# Shaping an antibody against a HicA family toxin

The target was a type II toxin-antitoxin system HicA family toxin from Bacteroidota, possibly one domain of it: MVRHISNIPLTTFRKFLESKGLKIIRTRGGHEIWSRKDLHRPVVMQSHISPVPEFIVNQILKTIGSNREELGRFMNS

The starting binder was an antibody Fv: VH: EVQLQQSGAELVKPGASVKLSCTASGFTEDLVFTHWVKQRPEKGLEWIGRIERVEGWTKYDPKFQDKATITADTSSNTAYLQLSSLTSEDTAVYYCAGVDYLSKDYWGQGTTLTVSS VL: DIQMTQSPASLSASVGETVTITCRASGNINGSLAWYQQKQGKSPQLLVYNADTLADGVPSRFSGSGSGTQYSLKINSLQPEDFGSYYCQHSHGSPVTFGGGTKLEIK

Predicted structure:
Amino acid sequence: MVRHISNIPLTTFRKFLESKGLKIIRTRGGHEIWSRKDLHRPVVMQSHISPVPEFIVNQILKTIGSNREELGRFMNS
Amino acid sequence: EVQLQQSGAELVKPGASVKLSCTASGFTEDLVFTHWVKQRPEKGLEWIGRIERVEGWTKYDPKFQDKATITADTSSNTAYLQLSSLTSEDTAVYYCAGVDYLSKDYWGQGTTLTVSS
Amino acid sequence: DIQMTQSPASLSASVGETVTITCRASGNINGSLAWYQQKQGKSPQLLVYNADTLADGVPSRFSGSGSGTQYSLKINSLQPEDFGSYYCQHSHGSPVTFGGGTKLEIK
């Protein structure tokens, strides 16, 4: 069973997003904007804030249709 | 901030086509998605589809796949909804809704389309 | 397609009361749910996205909750400007669908 993992480094979270099929579509004002063909809202992160704030991780997981279990499995792999 | 201005009311005959517009002003480079929504009093809100303005990716509700075409012109900051083969079922208010890179929503004022013989 | 069942269809309440509106999805939408407010003759306005995230500028008396297939919007201490229609909307895949709406009227 995968544990909830917090304090996720920005570099690790970027790799997770890539593993879920996302790509950067734009950078703007210190933000990275990521998307995928099926999304209806953008995924946005500040390009130099690490670890990624937990509320941002939760929002992004919902937007991309993922969850903490998938993230945990990725980080343990 | 972004403001969305939609084109004026349309009265058209069945069988015709119409192209509705949604023009952004203000910080228009912040917009990432433009969605189109249909509203009839008895049917509530229906999502038609959306366009992602950077990559040009479109998605439609299958009910509208053969009815609607969504395009965008970044040089004029305008998104378009073209509706073809109009029938009385297409009589509705049509909204555009922009979503910026911070996931804020901006709604146009709506365009009333009346299809009448 | 995932269908949204919103209840109640209409609701009467007094200023100062607390109300709850619910939406049930026909399949798991993983928290990809938004709530919109629409006042008579106006366009919809986003209140909550991702089930529980308050949109910028929305008063804290609004809150969203839920997971899986069951979601709620709670409005504490109703104000006169809160009367109008409310819609839930999922965005888990395609198509995006709205609930049937709830008309919130002053008692």

Antibody residues carry H: or L: for the heavy or light chain and are numbered sequentially along each. Target residues have no prefix.

The site centred on a target loop running from Arg36 to Pro42. Its His40 lay against H:Phe33, H:His35, H:Trp47 and L:Val96, while Arg41 formed a salt bridge with H:Asp105. The heavy chain also reached strands bearing Ile25, Arg28 and Ile33, and the light chain met a helix bearing Gln59, Lys62 and Thr63.

All structures and outcomes here were computed rather than measured, with each verdict resting on a prediction model's score for the interface. Each trial mutated the best design so far, the current lead, and was compared with it.

## Around the His40 loop

Trial 1 paired H:F33Y with L:G93D and was inferior to the starting design by the score. The tyrosine kept the phenylalanine's packing from Leu39 to Pro42 and added a hydrogen bond to Ser35. However, His40 lost its hydrogen bonds to the backbone at L:93 and to H:Arg50, which may have outweighed the gain.

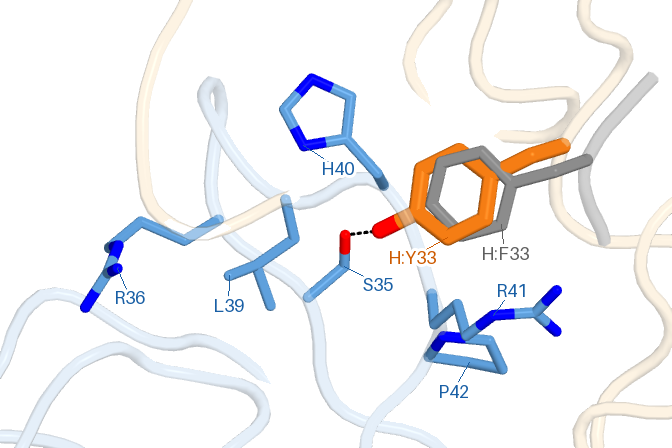
H:F33Y, with the old side chain in gray, the new one in orange, and target residues including Ser35 and His40 in blue. Dashes in these pictures mark polar contacts in a single prediction; only those that persist from model to model count as bonds in the text.

Trial 2, H:V99I, was superior by the score and became the current lead. This CDR-H3 residue rested against Arg41 both before and after. Isoleucine's extra carbon may have filled the space more snugly.

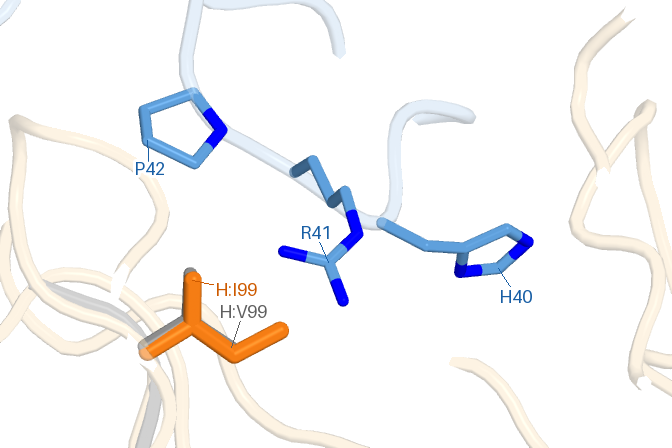
H:V99I beside target His40, Arg41 and Pro42.

Trial 3 combined H:R50Y, H:D105Q and L:T53Q, and the score rated it far inferior. H:Tyr50 still bonded to the loop's backbone, though no longer to His40, and L:Gln53 gained a hydrogen bond to Gln59. Arg41 lost both its salt bridge and its bond to the H:Ser103 backbone. Leaving that arginine without a countercharge was a plausible cost, although H:D105Q was never tested alone.

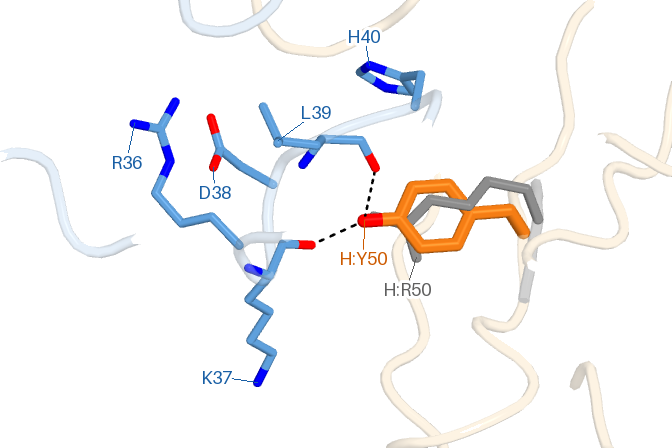
H:R50Y along the target loop from Arg36 to His40.

In trial 4, H:D100I proved inferior by the score. Both the aspartate and the isoleucine only grazed Pro42, so the contacts did not explain the drop.

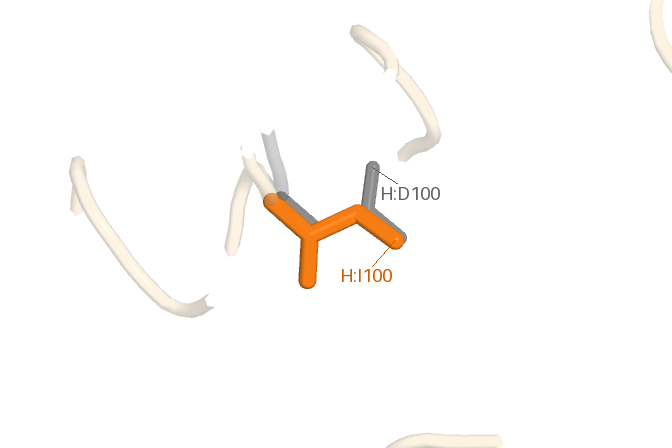
H:D100I, with no target residue near enough to be drawn.

## Between the loop and the helix

Trial 5 brought H:S103N and L:S32A, a pair that was superior by the score and was carried forward. In CDR-H3, the serine had bonded to Arg41 through its backbone, whereas the asparagine used its side chain and also lay against Pro42. In CDR-L1, alanine gave up a hydrogen bond to the Lys62 backbone, while elsewhere L:Tyr49 settled against Arg41. A closer fit around that arginine may explain the pair's advantage.

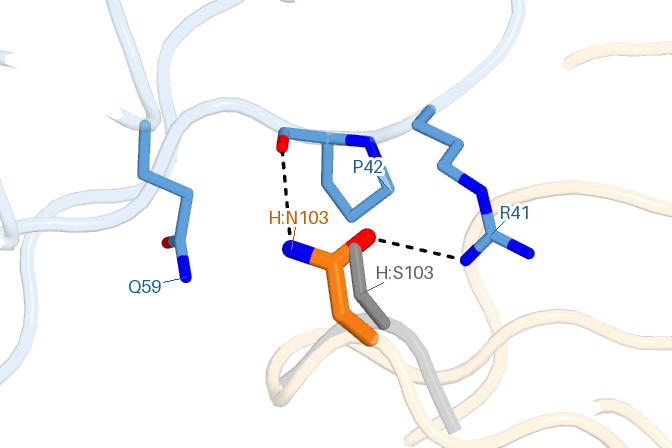
H:S103N with target Arg41, Pro42 and Gln59.

With H:V32I and L:A32F, trial 6 came out inferior by the score. Both larger side chains touched more of the target, the isoleucine adding Ile33 and the phenylalanine spanning Lys62 to Gly65. Yet L:Asn30 and L:Asn50 each lost a hydrogen bond to the target backbone, and L:Tyr49 left Arg41. The added bulk may have displaced useful neighbours.

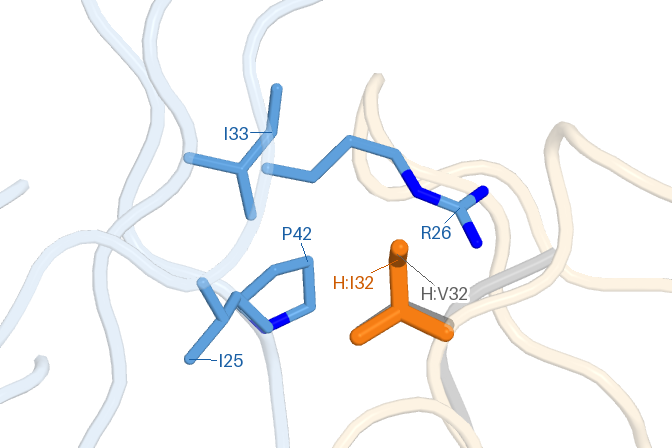
H:V32I among target Ile25, Arg26, Ile33 and Pro42.

Trial 7 introduced L:A32P and L:S94E and scored as inferior. Proline, like alanine, hardly reached Lys62. The glutamate dropped the hydrogen bond that L:Ser94 had made to His40, and the bonds from H:Arg50 and L:Gly93 to that histidine went too. New contacts between H:Lys59 and Asp38 apparently did not compensate.

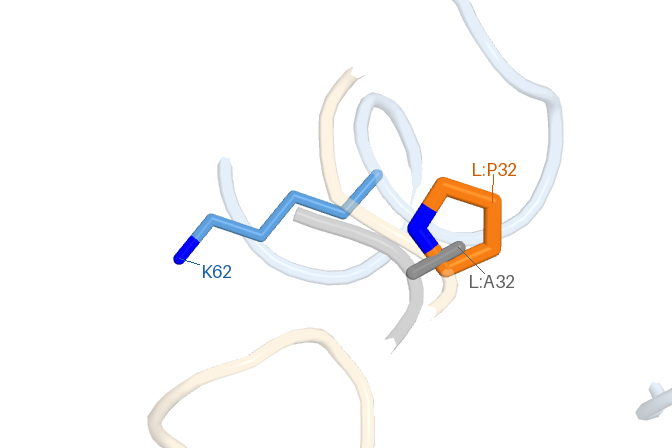
L:A32P near target Lys62.

Trial 8, L:A32T, was about level by the score, so the alanine stayed. Threonine only brushed Lys62 and Thr63. L:Asn30 gained contacts with Lys62 and Gly65 as L:Tyr49 lost Arg41, perhaps an even exchange.

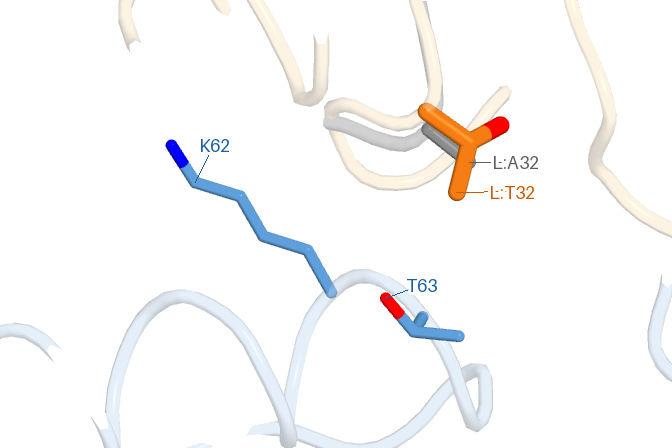
L:A32T next to target Lys62 and Thr63.

## The side chains lining His40

In trial 9, L:V96L left the score essentially unchanged and was not kept. Leucine leaned on His40 as valine had, while L:Ser91 lost its contact there. The extra size seemed to bring no net benefit.

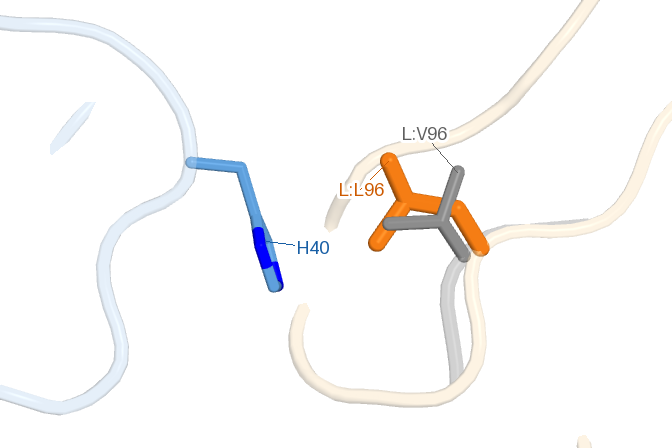
L:V96L beside target His40.

Trial 10 joined H:F33Y, H:H35Y and H:N103E, with a result far inferior by the score. H:Tyr33 again bonded to Ser35, and H:Glu103 formed a salt bridge with Arg41. But where H:His35 had touched His40 and bonded to its backbone, the larger tyrosine made no lasting contact, and H:Arg50 also lost its His40 bond. As in trials 1 and 7, a disturbed hold on His40 was a likely cause, though no single mutation could be blamed.

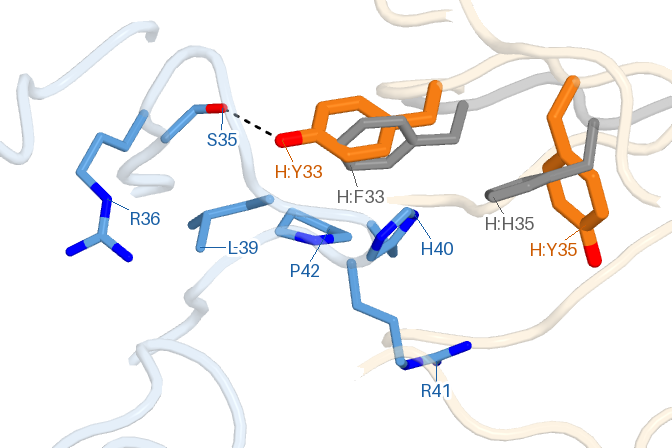
H:F33Y and H:H35Y with target Ser35 and Leu39 through Pro42.

## The strand and helix flanks

Trial 11, H:Y101M, scored on a par with the current lead and was set aside. Methionine covered Arg28, His31 and Ile33 just as tyrosine had, suggesting that this surface did not require an aromatic ring.

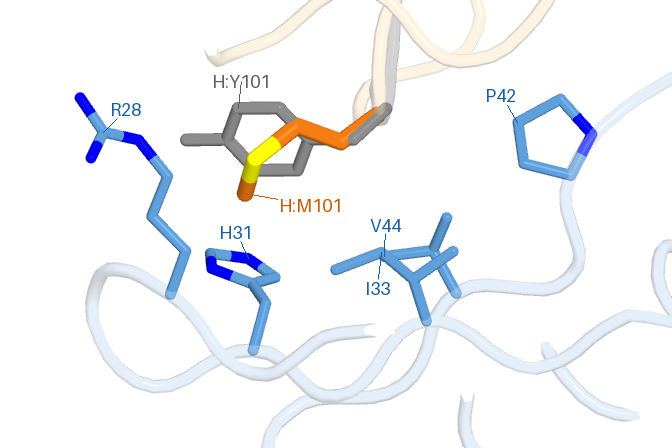
H:Y101M facing target Arg28, His31 and Ile33.

Trial 12 made the mutations H:D30N, H:E55L and L:N50R, and by the score it was far inferior. The salt bridge from H:30 to Arg28 became a hydrogen bond, and the one from H:55 to Lys23 vanished. On the helix, L:Asn50 had bonded to Gln59, Lys62 and Thr63, all of which the arginine merely skimmed. A long, positive side chain may fit poorly beside Lys62, but its effect could not be separated from the other two.

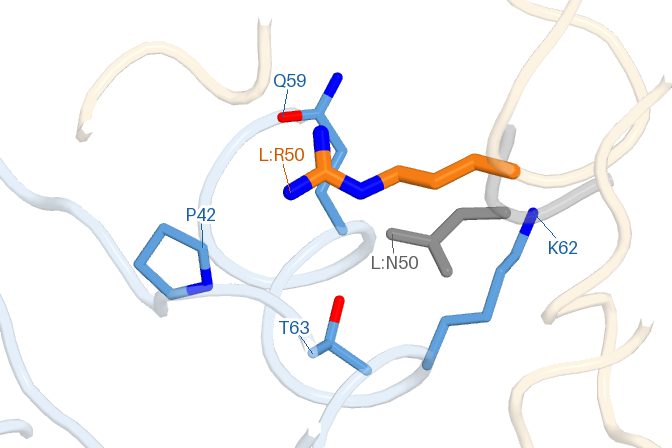
L:N50R with target Gln59, Lys62 and Thr63.

L:N30I and L:S91L, in trial 13, made little difference to the score and were not adopted. The isoleucine gave up a hydrogen bond to the Ser66 backbone, and the leucine touched Arg41 where serine had touched His40. The Ser66 bond looked dispensable, at least in this pairing.

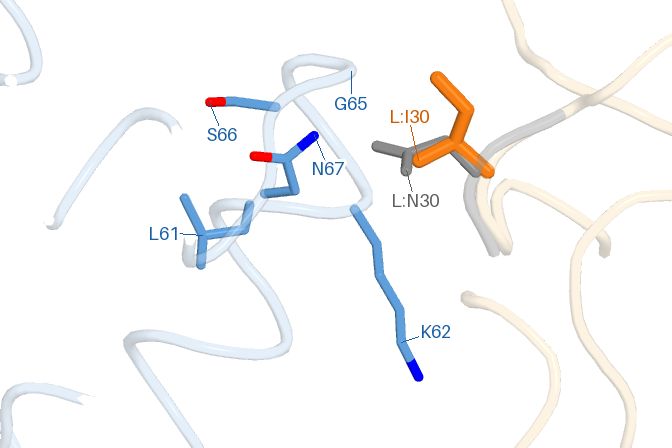
L:N30I near target Lys62, Gly65 and Ser66.

Trial 14 tested H:D30Y, which roughly tied with the current lead and did not replace it. Tyrosine lay against Arg28 in place of the salt bridge, while H:Tyr101, H:Leu102 and L:Tyr49 lost some packing. Arginine can partner either an acid or an aromatic ring, which may explain the tolerance.

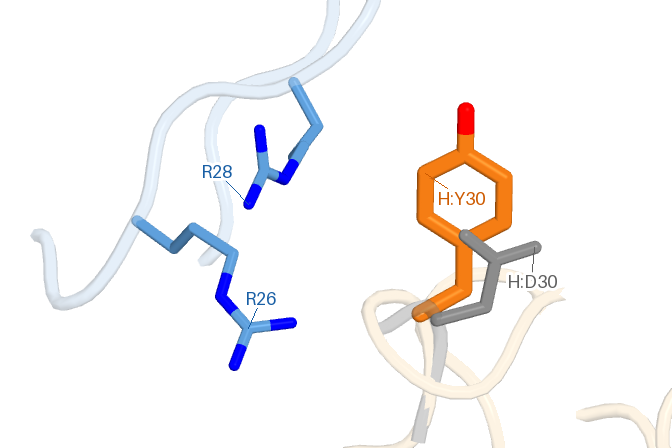
H:D30Y beside target Arg26 and Arg28.

Trial 15 grouped H:R50Y, L:Y49D and L:N50L; the score was about the same, and the current lead stood. H:Tyr50 retained only the bond to the Lys37 backbone, and L:Asp49 scarcely met Arg41, against which the tyrosine had rested. L:Leu50 lost the asparagine's side-chain hydrogen bonds but, unlike the arginine of trial 12, stayed against the helix and kept its backbone bond to Lys62. Since H:R50Y was tolerated here, it probably did not cause the fall in trial 3 by itself.

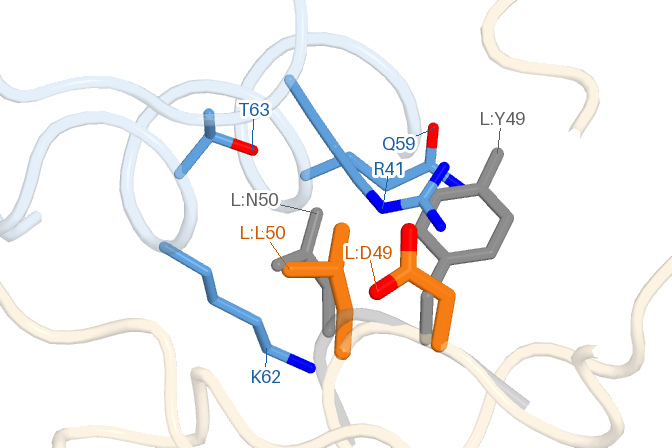
L:N50L and L:Y49D with target Arg41, Gln59, Lys62 and Thr63.

## CDR-H3 and the rim

Trial 16, H:N103G, was inferior by the score. Glycine bonded to Arg41 only through its backbone and no longer touched Pro42, while H:Ile99 came away from Arg41 and H:Leu102 from His31. This single mutation suggested that the asparagine both held the target and steadied its own loop.

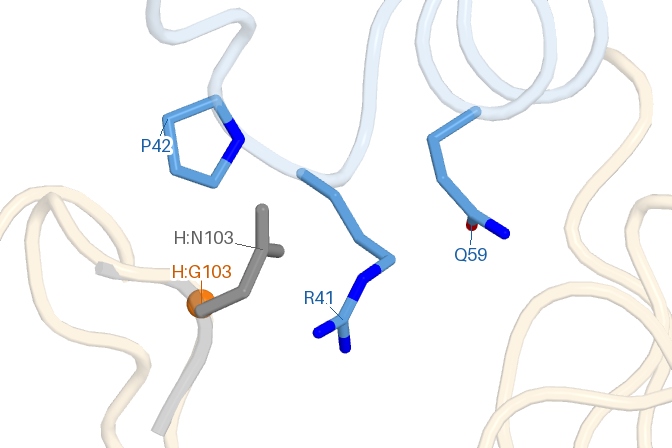
H:N103G near target Arg41, Pro42 and Gln59.

Trial 17 combined H:E55K, H:Y101T and L:N30K, was superior by the score, and became the current lead. H:Lys55 kept Ile25 but lost the salt bridge to Lys23, and the smaller H:Thr101 touched only Ile33. L:Lys30 exchanged the Ser66 bond for contact with Gly65. Meanwhile, Arg26 lost a bond to the H:Glu29 backbone and gained a salt bridge with H:Asp30. That new pairing may have helped, but the contacts did not clearly explain the gain or single out a mutation.

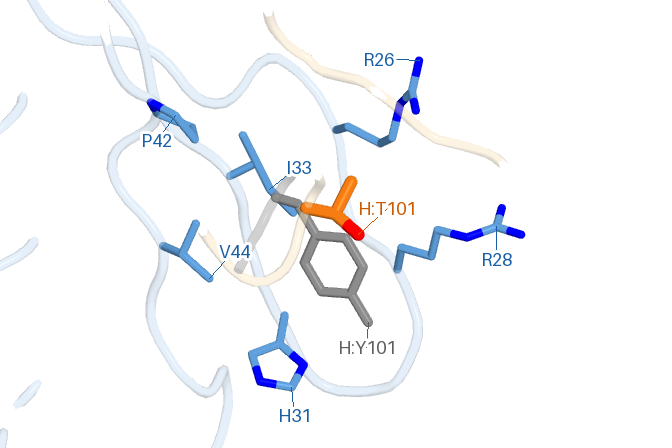
H:Y101T with target Arg26, Arg28, His31 and Ile33.

## What this target wants

The best design came from trial 17 and was far superior to the start by the score, with a confidently predicted interface. It carried H:E55K, H:V99I, H:Y101T, H:S103N, L:N30K and L:S32A.

Its sequence was: VH: EVQLQQSGAELVKPGASVKLSCTASGFTEDLVFTHWVKQRPEKGLEWIGRIERVKGWTKYDPKFQDKATITADTSSNTAYLQLSSLTSEDTAVYYCAGIDTLNKDYWGQGTTLTVSS VL: DIQMTQSPASLSASVGETVTITCRASGNIKGALAWYQQKQGKSPQLLVYNADTLADGVPSRFSGSGSGTQYSLKINSLQPEDFGSYYCQHSHGSPVTFGGGTKLEIK

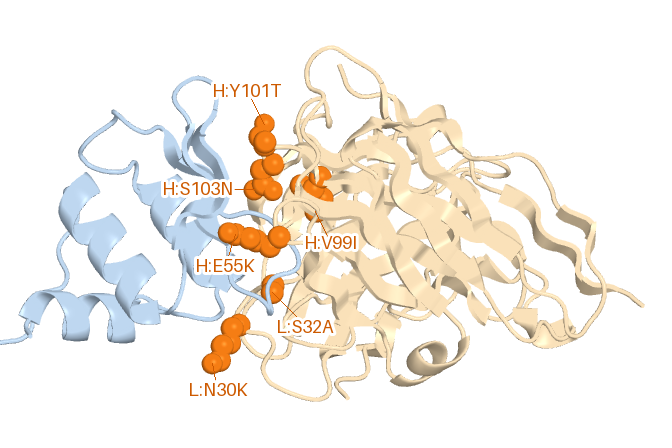
The whole final complex, with the target in pale blue, the binder in pale orange, and side chains that differ from the start as orange spheres.

Above all, the predictions favored a close fit around His40, Arg41 and Pro42. For His40, that meant packing from H:Phe33, H:Trp47 and an aliphatic residue at L:96, with hydrogen bonds from H:His35, H:Arg50, L:Gly93 and L:Ser94. For Arg41, it meant an acid at H:105, isoleucine at H:99 and a hydrogen-bonding asparagine at H:103. Aspartate was preferred to isoleucine at H:100 despite making little contact.

The flanks were more forgiving in the models. H:30 accepted an acid or an aromatic ring, and every side chain tried at H:101 kept contact with Ile33. Along the helix, designs held up with alanine or threonine at L:32 and asparagine or leucine at L:50.

The predictions disfavored combinations that put acids at L:93 or L:94, tyrosine at H:33 or H:35, phenylalanine at L:32 or arginine at L:50, or that removed the charge at H:105. Those mutations were never isolated, but their trials suggested a common lesson: a new contact seldom paid off when it cost the hydrogen bonds already holding the central loop.